A tryptophan on one helix of bacterial arginine deiminase marks the site where an 81-residue minibinder is modelled to sit. Every structure and outcome here is a computed prediction, and none has been checked by experiment.

The target sequence is: MFYLEPGATPPPNQMFLADLMFMTPEGAIVGRPASTVRAGEERWVARRLADLGVPILRTVGGRGTFEGADAAWIDEKTVLLGRGLRTNAEGAAQVAATLREIGVEVVATDLPVGTMHLMGQLRFLDRDLAAVWPGRFAYAAIEALCAHGYTVLLFPDEREAVHGQANNFVTLGPRRILMPAGNPRTQAFYESNGIECHTVTVDELLKAAGGIGCLTGILERVPPG

The starting binder is: MEIDLSVEGDELIGLERDFAGIWLFEFMTPSGKFASVFLMPNGKLFPIFVSNPDNPLSDEEIERVVENVKKIYEKLRPFAS

Predicted starting complex, target first:
């Protein structure tokens, strides 16, 4: 049984690509949303991918569910894959098998019940620096990050993380981020760790946006210029 | 520094950048349609329009969304590397 507590305004069901696919250097893995409200949105992504000539490596099927925000590239050949309410064990197994067939290492981790996606609990500040949500991120996943050359910071302020979306930031360059405005404790923490912070005023819909790490693979195959 | 990403006509509802420097922009149009646009590091736009097949984005809506990606990117470019 899945309990989803909607906000004051429900998020649009057709808007987040991170829920519908995960991109690799060899092509896309099309997800299968866990929510019945969002079921079937993946067929429109698959149709568009086909129209664009993007290979589809797998469409998650059967009893499997997979949302792309549960997968994150941690280097060029390694994916951290979360299992929880959005990506079930069957979906994760299908995704992991597909990634391994194209030579990608998969590190699986379990997400605490009551969390949404892996990418809600993990953000990258640089190629050797990440930040994670304390109490919402598994220790074995921290060890995997460290084994791949990361220093791991902890999200500094629970209230700002929850109410301000403080860690839903975009990395603009090495140790340089664009973060939601109005999160002074989180901003000061990152600045004290040598991070250049810029801010943007966000509305409720932008705060719901998730990261997808799926495009790294396309760029590795696209020639410069 | 505070950066203003507002644009006319479309509402920016998602913004991401990956390790390779690809941007993802997600919009809601005034008519309630959704568009996702990838911007490649070489400046090429790679639109993925996630909309109901029975109510696709018009050519005018596509052109406006692409222009709004360019406007937002120009605001971000001085800070991106």
């Amino acid at each position: 049984m899945f309990y989803l507590e909607p906000g004051a305004t429900p998020p649009p069901n057709q808007m987040f690509l991170a829920d519908l696919m995960f991109m690799t250097p060899e092509g896309a893995i099309v997800g299968r949303p866990a929510s019945t409200v969002r079921a079937g949105e993946e067929r429109w992504v698959a149709r568009r991918l086909a129209d664009l000539g993007v290979p589809i490596l797998r469409t998650v099927g059967g009893r499997g569910t997979f949302e792309g925000a549960d997968a994150a590239w941690i280097d060029e050949k390694t994916v951290l894959l979360g299992r929880g309410l959005r990506t079930n064990a069957e979906g994760a197994a299908q995704v992991a098998a597909t990634l391994r067939e194209i030579g990608v290492e998969v590190v699986a981790t379990d997400l605490p019940v009551g969390t949404m996606h892996l990418m809600g609990q993990l953000r990258f500040l640089d190629r050797d620096l990440a930040a994670v949500w304390p109490g919402r991120f598994a220790y074995a996943a921290i060890e995997a990050l460290c084994a791949h050359g990361y220093t791991v910071l902890l999200f500094p302020d629970e209230r700002e993380a929850v109410h301000g979306q403080a860690n839903n930031f975009v990395t603009l360059g090495p140790r340089r981020i664009l973060m939601p405005a109005g999160n002074p404790r989180t901003q000061a923490f990152y600045e004290s760790n040598g991070i250049e912070c810029h801010t943007v005023t966000v509305d409720e819909l932008l705060k719901a946006a998730g990261g997808i790490g799926c495009l790294t693979g396309i760029l590795e195959r696209v020639p410069p210029g | 520094m505070e950066i203003d990403l507002s644009v006319e006509g479309d509402e920016l509802i998602g913004l991401e950048r990956d390790f390779a420097g690809i941007w993802l922009f997600e919009f809601m149009t005034p008519s309630g349609k959704f568009a996702s646009v990838f911007l490649m590091p070489n400046g090429k736009l790679f639109p993925i329009f996630v909309s109901n097949p029975d109510n696709p984005l018009s050519d005018e809506e596509i052109e406006r969304v692409v222009e709004n990606v360019k406007k937002i990117y120009e605001k971000l470019r001085p800070f991106a590397s």

Each round makes substitutions in the working design, the best binder so far.

At the start, binder E11 grazes target D203 and L205, while R17, on the same strand, hydrogen-bonds to the backbone of target L172. What would you expect from E11D with R17E? Expect much weaker binding. D11 lies near the like-charged D203, and E17 moves to target T216 and G217 as the binder shifts. Repulsion and the lost L172 bond may both contribute.

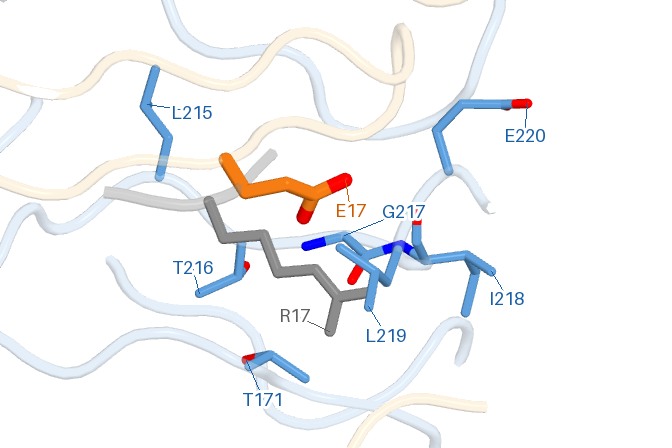
R17E is shown near target T216 and G217, with the old side chain gray, the new one orange and target residues blue. Throughout, dashed lines are the polar contacts of just the one model drawn; only those that persist from model to model count as bonds in the text.

Binder loop residue E2 hydrogen-bonds to target T201, and strand residue E26 to the backbone of target L17. Do E2A and E26K hurt binding? Yes, the prediction is weaker. A2 still touches T201 and K26 rests on target F16, but both hydrogen bonds disappear, which probably loosens the fit.

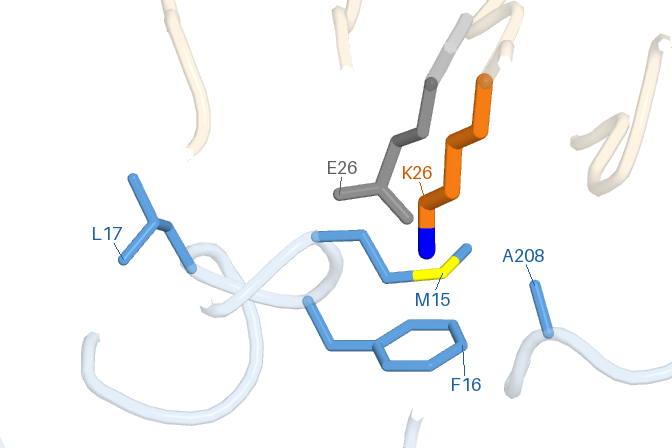
E26K is shown with target F16 and L17.

Binder I3 touches target L178 and H198, L24 covers target L17 and I212, and the P47 backbone bonds to target R48. How would I3V, L24Y and P47I change the interaction? They should weaken it greatly. V3 loses H198, Y24 makes only glancing contact, and I47 loses the R48 bond. Any of these could be responsible.

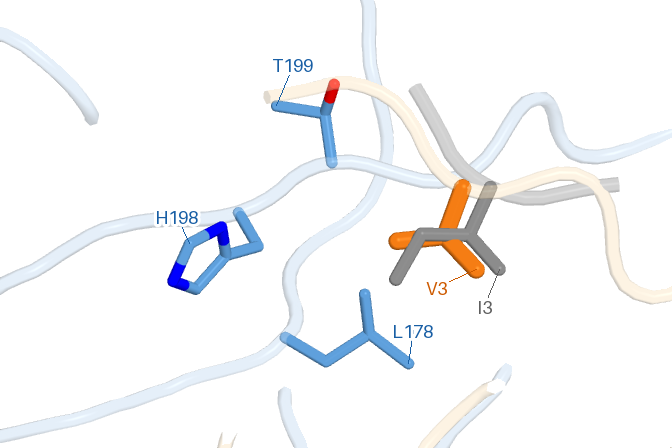
I3V is shown with target L178, H198 and T199.

Binder F19, in a loop, lies against target F124 and R127, while strand residue F38 meets target L17, I212 and L215. Are F19M and F38Y harmful or helpful? Helpful, by prediction, and both enter the working design. In a shifted pose, M19 adds target W73, I74 and D75, and Y38 moves onto target M21 and M23. A flexible chain may follow the W73 surface better than a rigid ring, though neither substitution is tested alone.

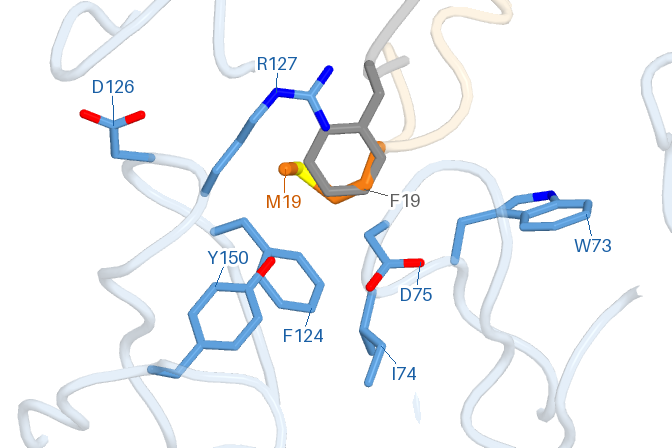
F19M is shown with target W73, I74, F124 and R127.

With M19 in that patch, binder M40 touches target M23 and P25, and helix residue F79 leans on target H198. Could M19F, M40F and F79L weaken the interaction? Yes, probably by a lot. L79 keeps its contacts, but F19 only skims W73 and R127, and F40 leaves for target L219. Both rings may fit poorly where methionine could bend.

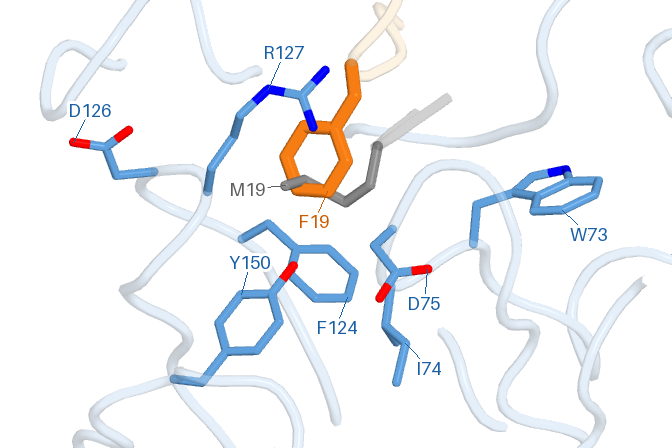
M19F is shown with target W73, F124 and R127.

Binder E26 now only brushes target F16, while P47 bonds to target R48 and touches target L52. What verdict would you give E26D with P47S? Strongly unfavourable, as predicted binding drops far. D26 has no stable partner, and S47 loses the bond and the L52 contact. Proline's rigidity may help position this strand.

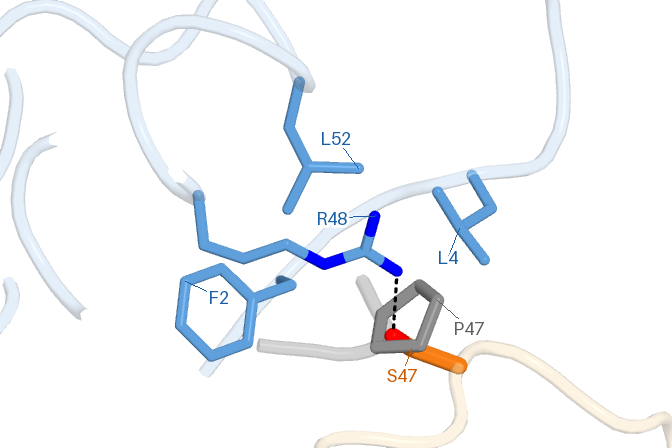
P47S is shown with target R48 and L52.

Binder E16 forms a salt bridge with target R123, loop residue I48 nestles among target L17, M21 and L49, and F79 meets target H198. What would you expect from E16Q, I48M and F79Y? Expect roughly unchanged binding, so the working design stays. Q16 trades the bridge for contact with target G213, M48 retains L17 and L49, and Y79 retains H198. Methionine plausibly preserves the hydrophobic fit.

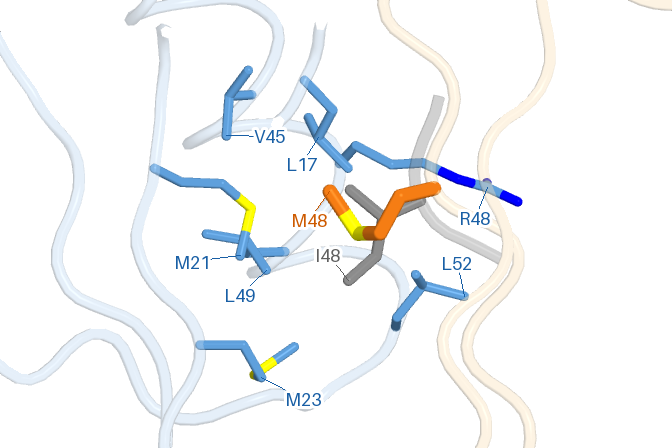
I48M is shown with target L17, R48 and L49.

Binder L12 has no lasting target contact, whereas M40 and I48 occupy hydrophobic patches around target M23 and L17. Do L12N, M40F and I48E hurt binding? Yes, severely in the model. N12 and F40 find no steady partner. E48 gains a salt bridge to target R48 but leaves its hydrophobic neighbours, suggesting that a charge pair need not repay lost packing.

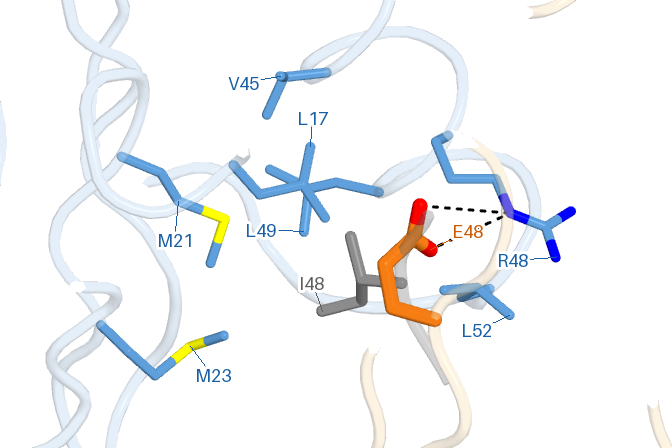
I48E is shown with target L17, M21 and R48.

Binder E2 bonds to target T201, I3 touches target L178 and H198, and loop residue F49 rests on target R48. How would E2H, I3L and F49A change the interaction? They are predicted to strengthen it, and all are carried forward. H2 hydrogen-bonds to target T199 and T201 and lies against target V200, while L3 keeps L178 and A49 loses contact. Histidine's polar ring may suit this threonine-bearing stretch, although its contribution is not isolated.

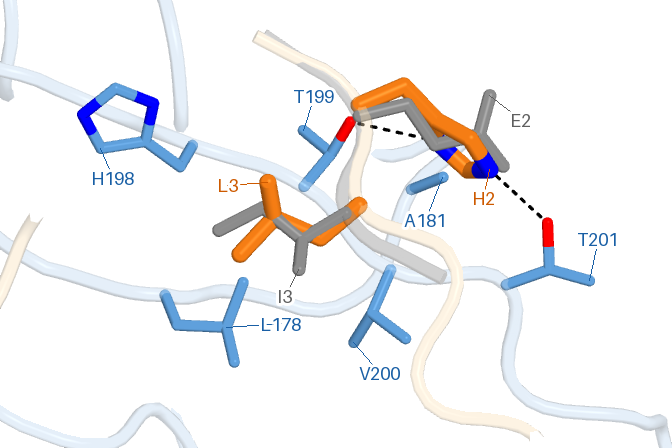
E2H and I3L are shown with target L178, T199, V200 and T201.

Binder M1 makes backbone bonds to target H198 and T199, and Y38 spans target L17, M21 and M23. Are M1Q and Y38V harmful or helpful? Very harmful, the model predicts. Q1 preserves its contacts, but V38 hardly reaches L17. Valine is probably too short to cover this patch.

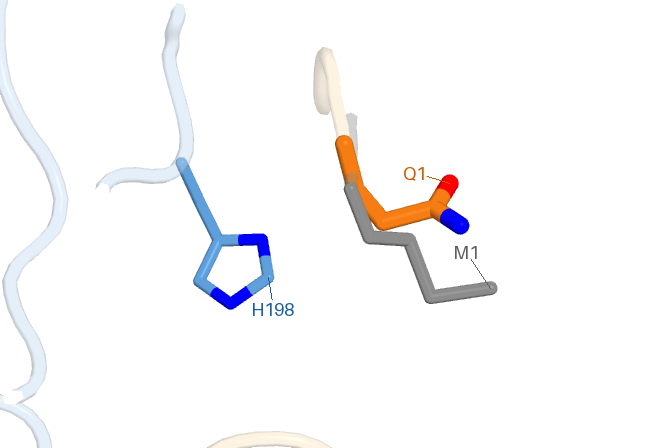
M1Q is shown with target H198.

On the binder's strands, L15 touches target V170 and I22 lies along target M23, T24 and P25, while on its helix F79 meets target H198. Could L15H, I22Y and F79A weaken the interaction? Yes, a large loss is predicted. No reliable bound arrangement emerges, so contacts cannot explain the result.

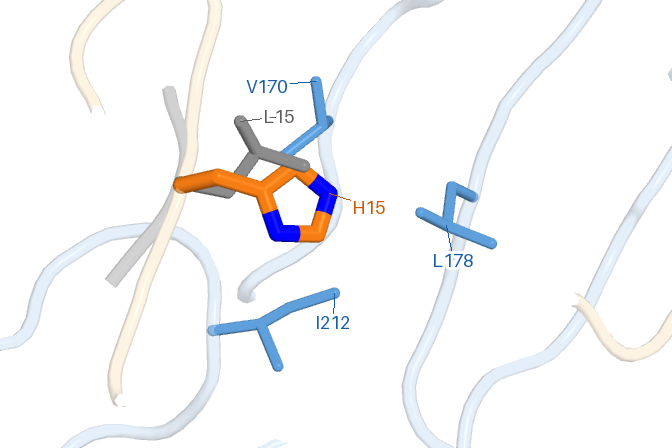
L15H is laid onto the earlier design's pose beside target V170, L178 and I212.

Binder H2 bonds to target T199 and T201, while loop residue S51 grazes target Q14 and M15. What verdict would you give H2S with S51F? Unfavourable, with computed binding going down. F51 gains target W44 and R48, but S2 loses its bonds, and binder S81 releases target L172 and R176. Losses at both chain ends may outweigh the new packing.

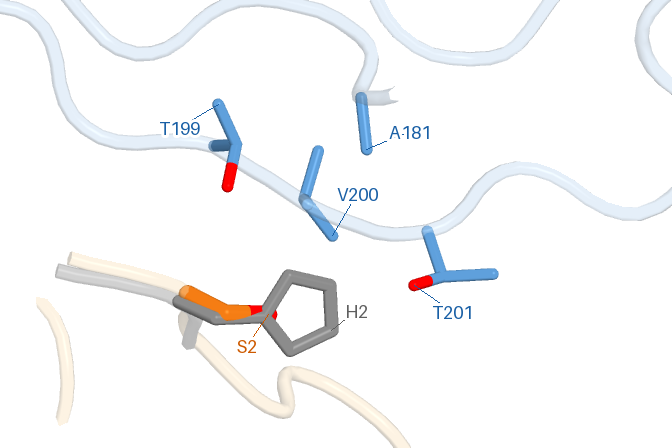
H2S is shown with target T199, V200 and T201.

Binder Y38 and M40 share target M23, and helix residue L76 lightly touches target L172 and L178. What would you expect from Y38L, M40E and L76R? Expect far weaker binding. The binder cannot be placed with confidence, so any explanation, such as charge entering hydrophobic surroundings, is tentative.

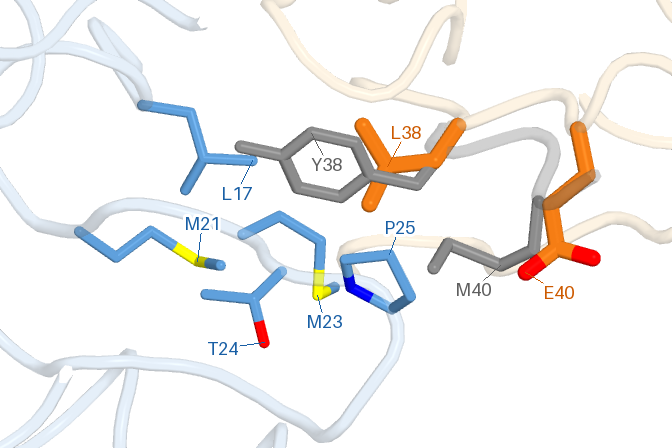
Y38L and M40E are laid onto the earlier design's pose beside target L17, M21 and M23.

Binder M40, P53 and F79 touch target M23, W44 and H198, respectively. Do M40V, P53W and F79Y hurt binding? Yes, predicted binding falls sharply. W53 and Y79 keep their partners, but V40 loses M23 and the pose shifts. Shorter reach is a plausible cause, though tryptophan's bulk could also matter.

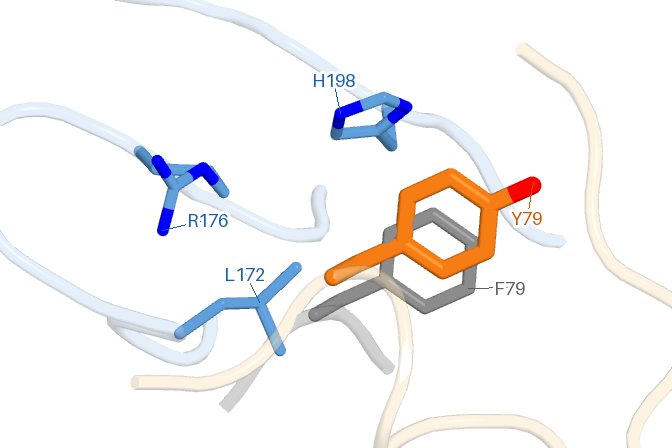
F79Y is shown with target L172, R176 and H198.

Binder loop residue A20 touches target W73, F46 lies on target L52 and V54, and A80 brushes target L172. How would A20V, F46Y and A80V change the interaction? They should strengthen it, and they join the working design. V20 adds target P25 and E76, while Y46 and V80 keep the same neighbours. Valine may fill spare room beside W73, but the gain belongs to the set.

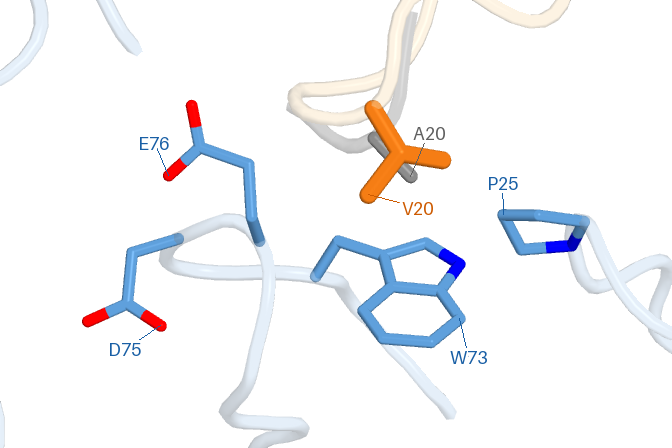
A20V is shown with target P25, W73 and E76.

Binder E16 now rests on target M119, and I48 on target L17, R48 and L49. Are E16D and I48K harmful or helpful? Harmful, by prediction. D16 forms a salt bridge with target R123, and K48 reaches target M21 and the L17 backbone but loses L49. As with glutamate, a charge seems ill suited to this largely hydrophobic spot.

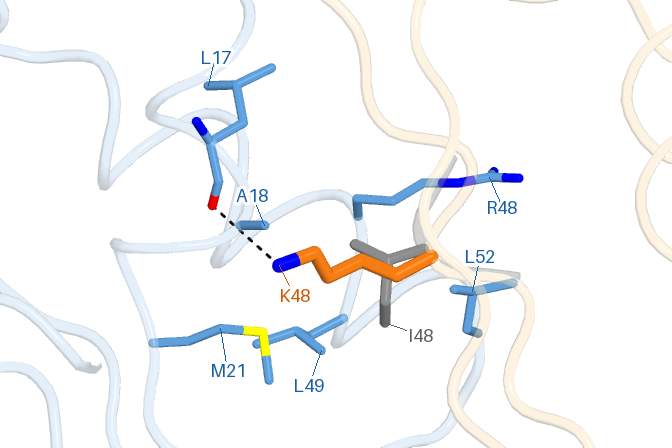
I48K is shown with target L17, M21, R48 and L49.

Binder I13 touches target L206, M19 occupies the target's W73 patch, and E26 skims target L17 and A18. Could I13A, M19R and E26F weaken the interaction? Unlikely, as it should stay similar, and the working design is unchanged. A13 loses contact, F26 gains target F16, and R19 lies along target W73, I74, D75 and F124. Arginine's long, flexible chain may stand in for methionine's.

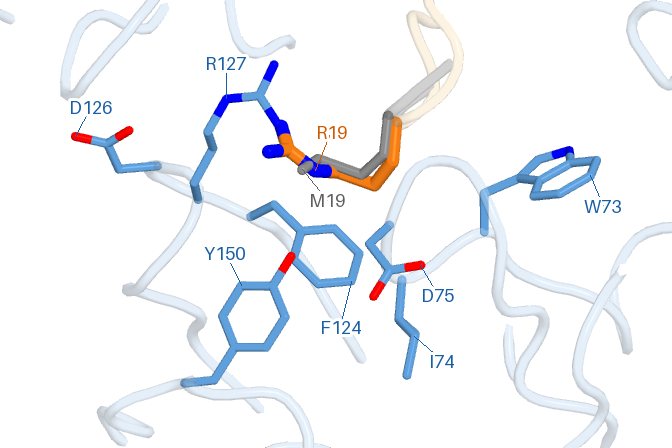
M19R is shown with target W73, I74, D75 and F124.

The best design overall comes from round fifteen and carries E2H, I3L, F19M, A20V, F38Y, F46Y, F49A and A80V. It is predicted to bind far better than the start, with a confidently modelled interface.

Its sequence is: MHLDLSVEGDELIGLERDMVGIWLFEFMTPSGKFASVYLMPNGKLYPIAVSNPDNPLSDEEIERVVENVKKIYEKLRPFVS

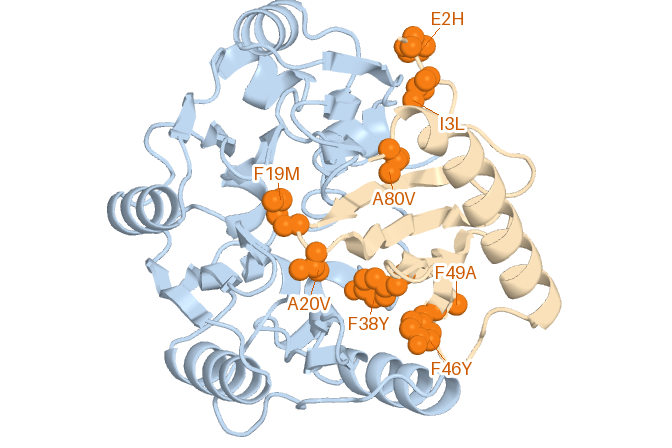
The final complex shows the target in pale blue and the binder in pale orange, with side chains that differ from the start as orange spheres.

Because the substitutions come in groups, what this target wants at each position remains an inference. The predictions favour a long, flexible side chain at binder position 19 and a compact hydrophobic one at 20, both against target W73. Across target L17, M21, M23 and L49, they favour tyrosine at binder position 38, methionine at 40, and isoleucine or methionine at 48. Histidine at binder position 2 suits target T199 and T201, while binder R17, P47 and both chain ends supply further hydrogen bonds.

The predictions disfavour phenylalanine at binder position 19, small side chains at 2 or 38, replacement of binder M40 or P47, and either charge at 48. They generally favour keeping these contacts together over gaining a new one at their expense.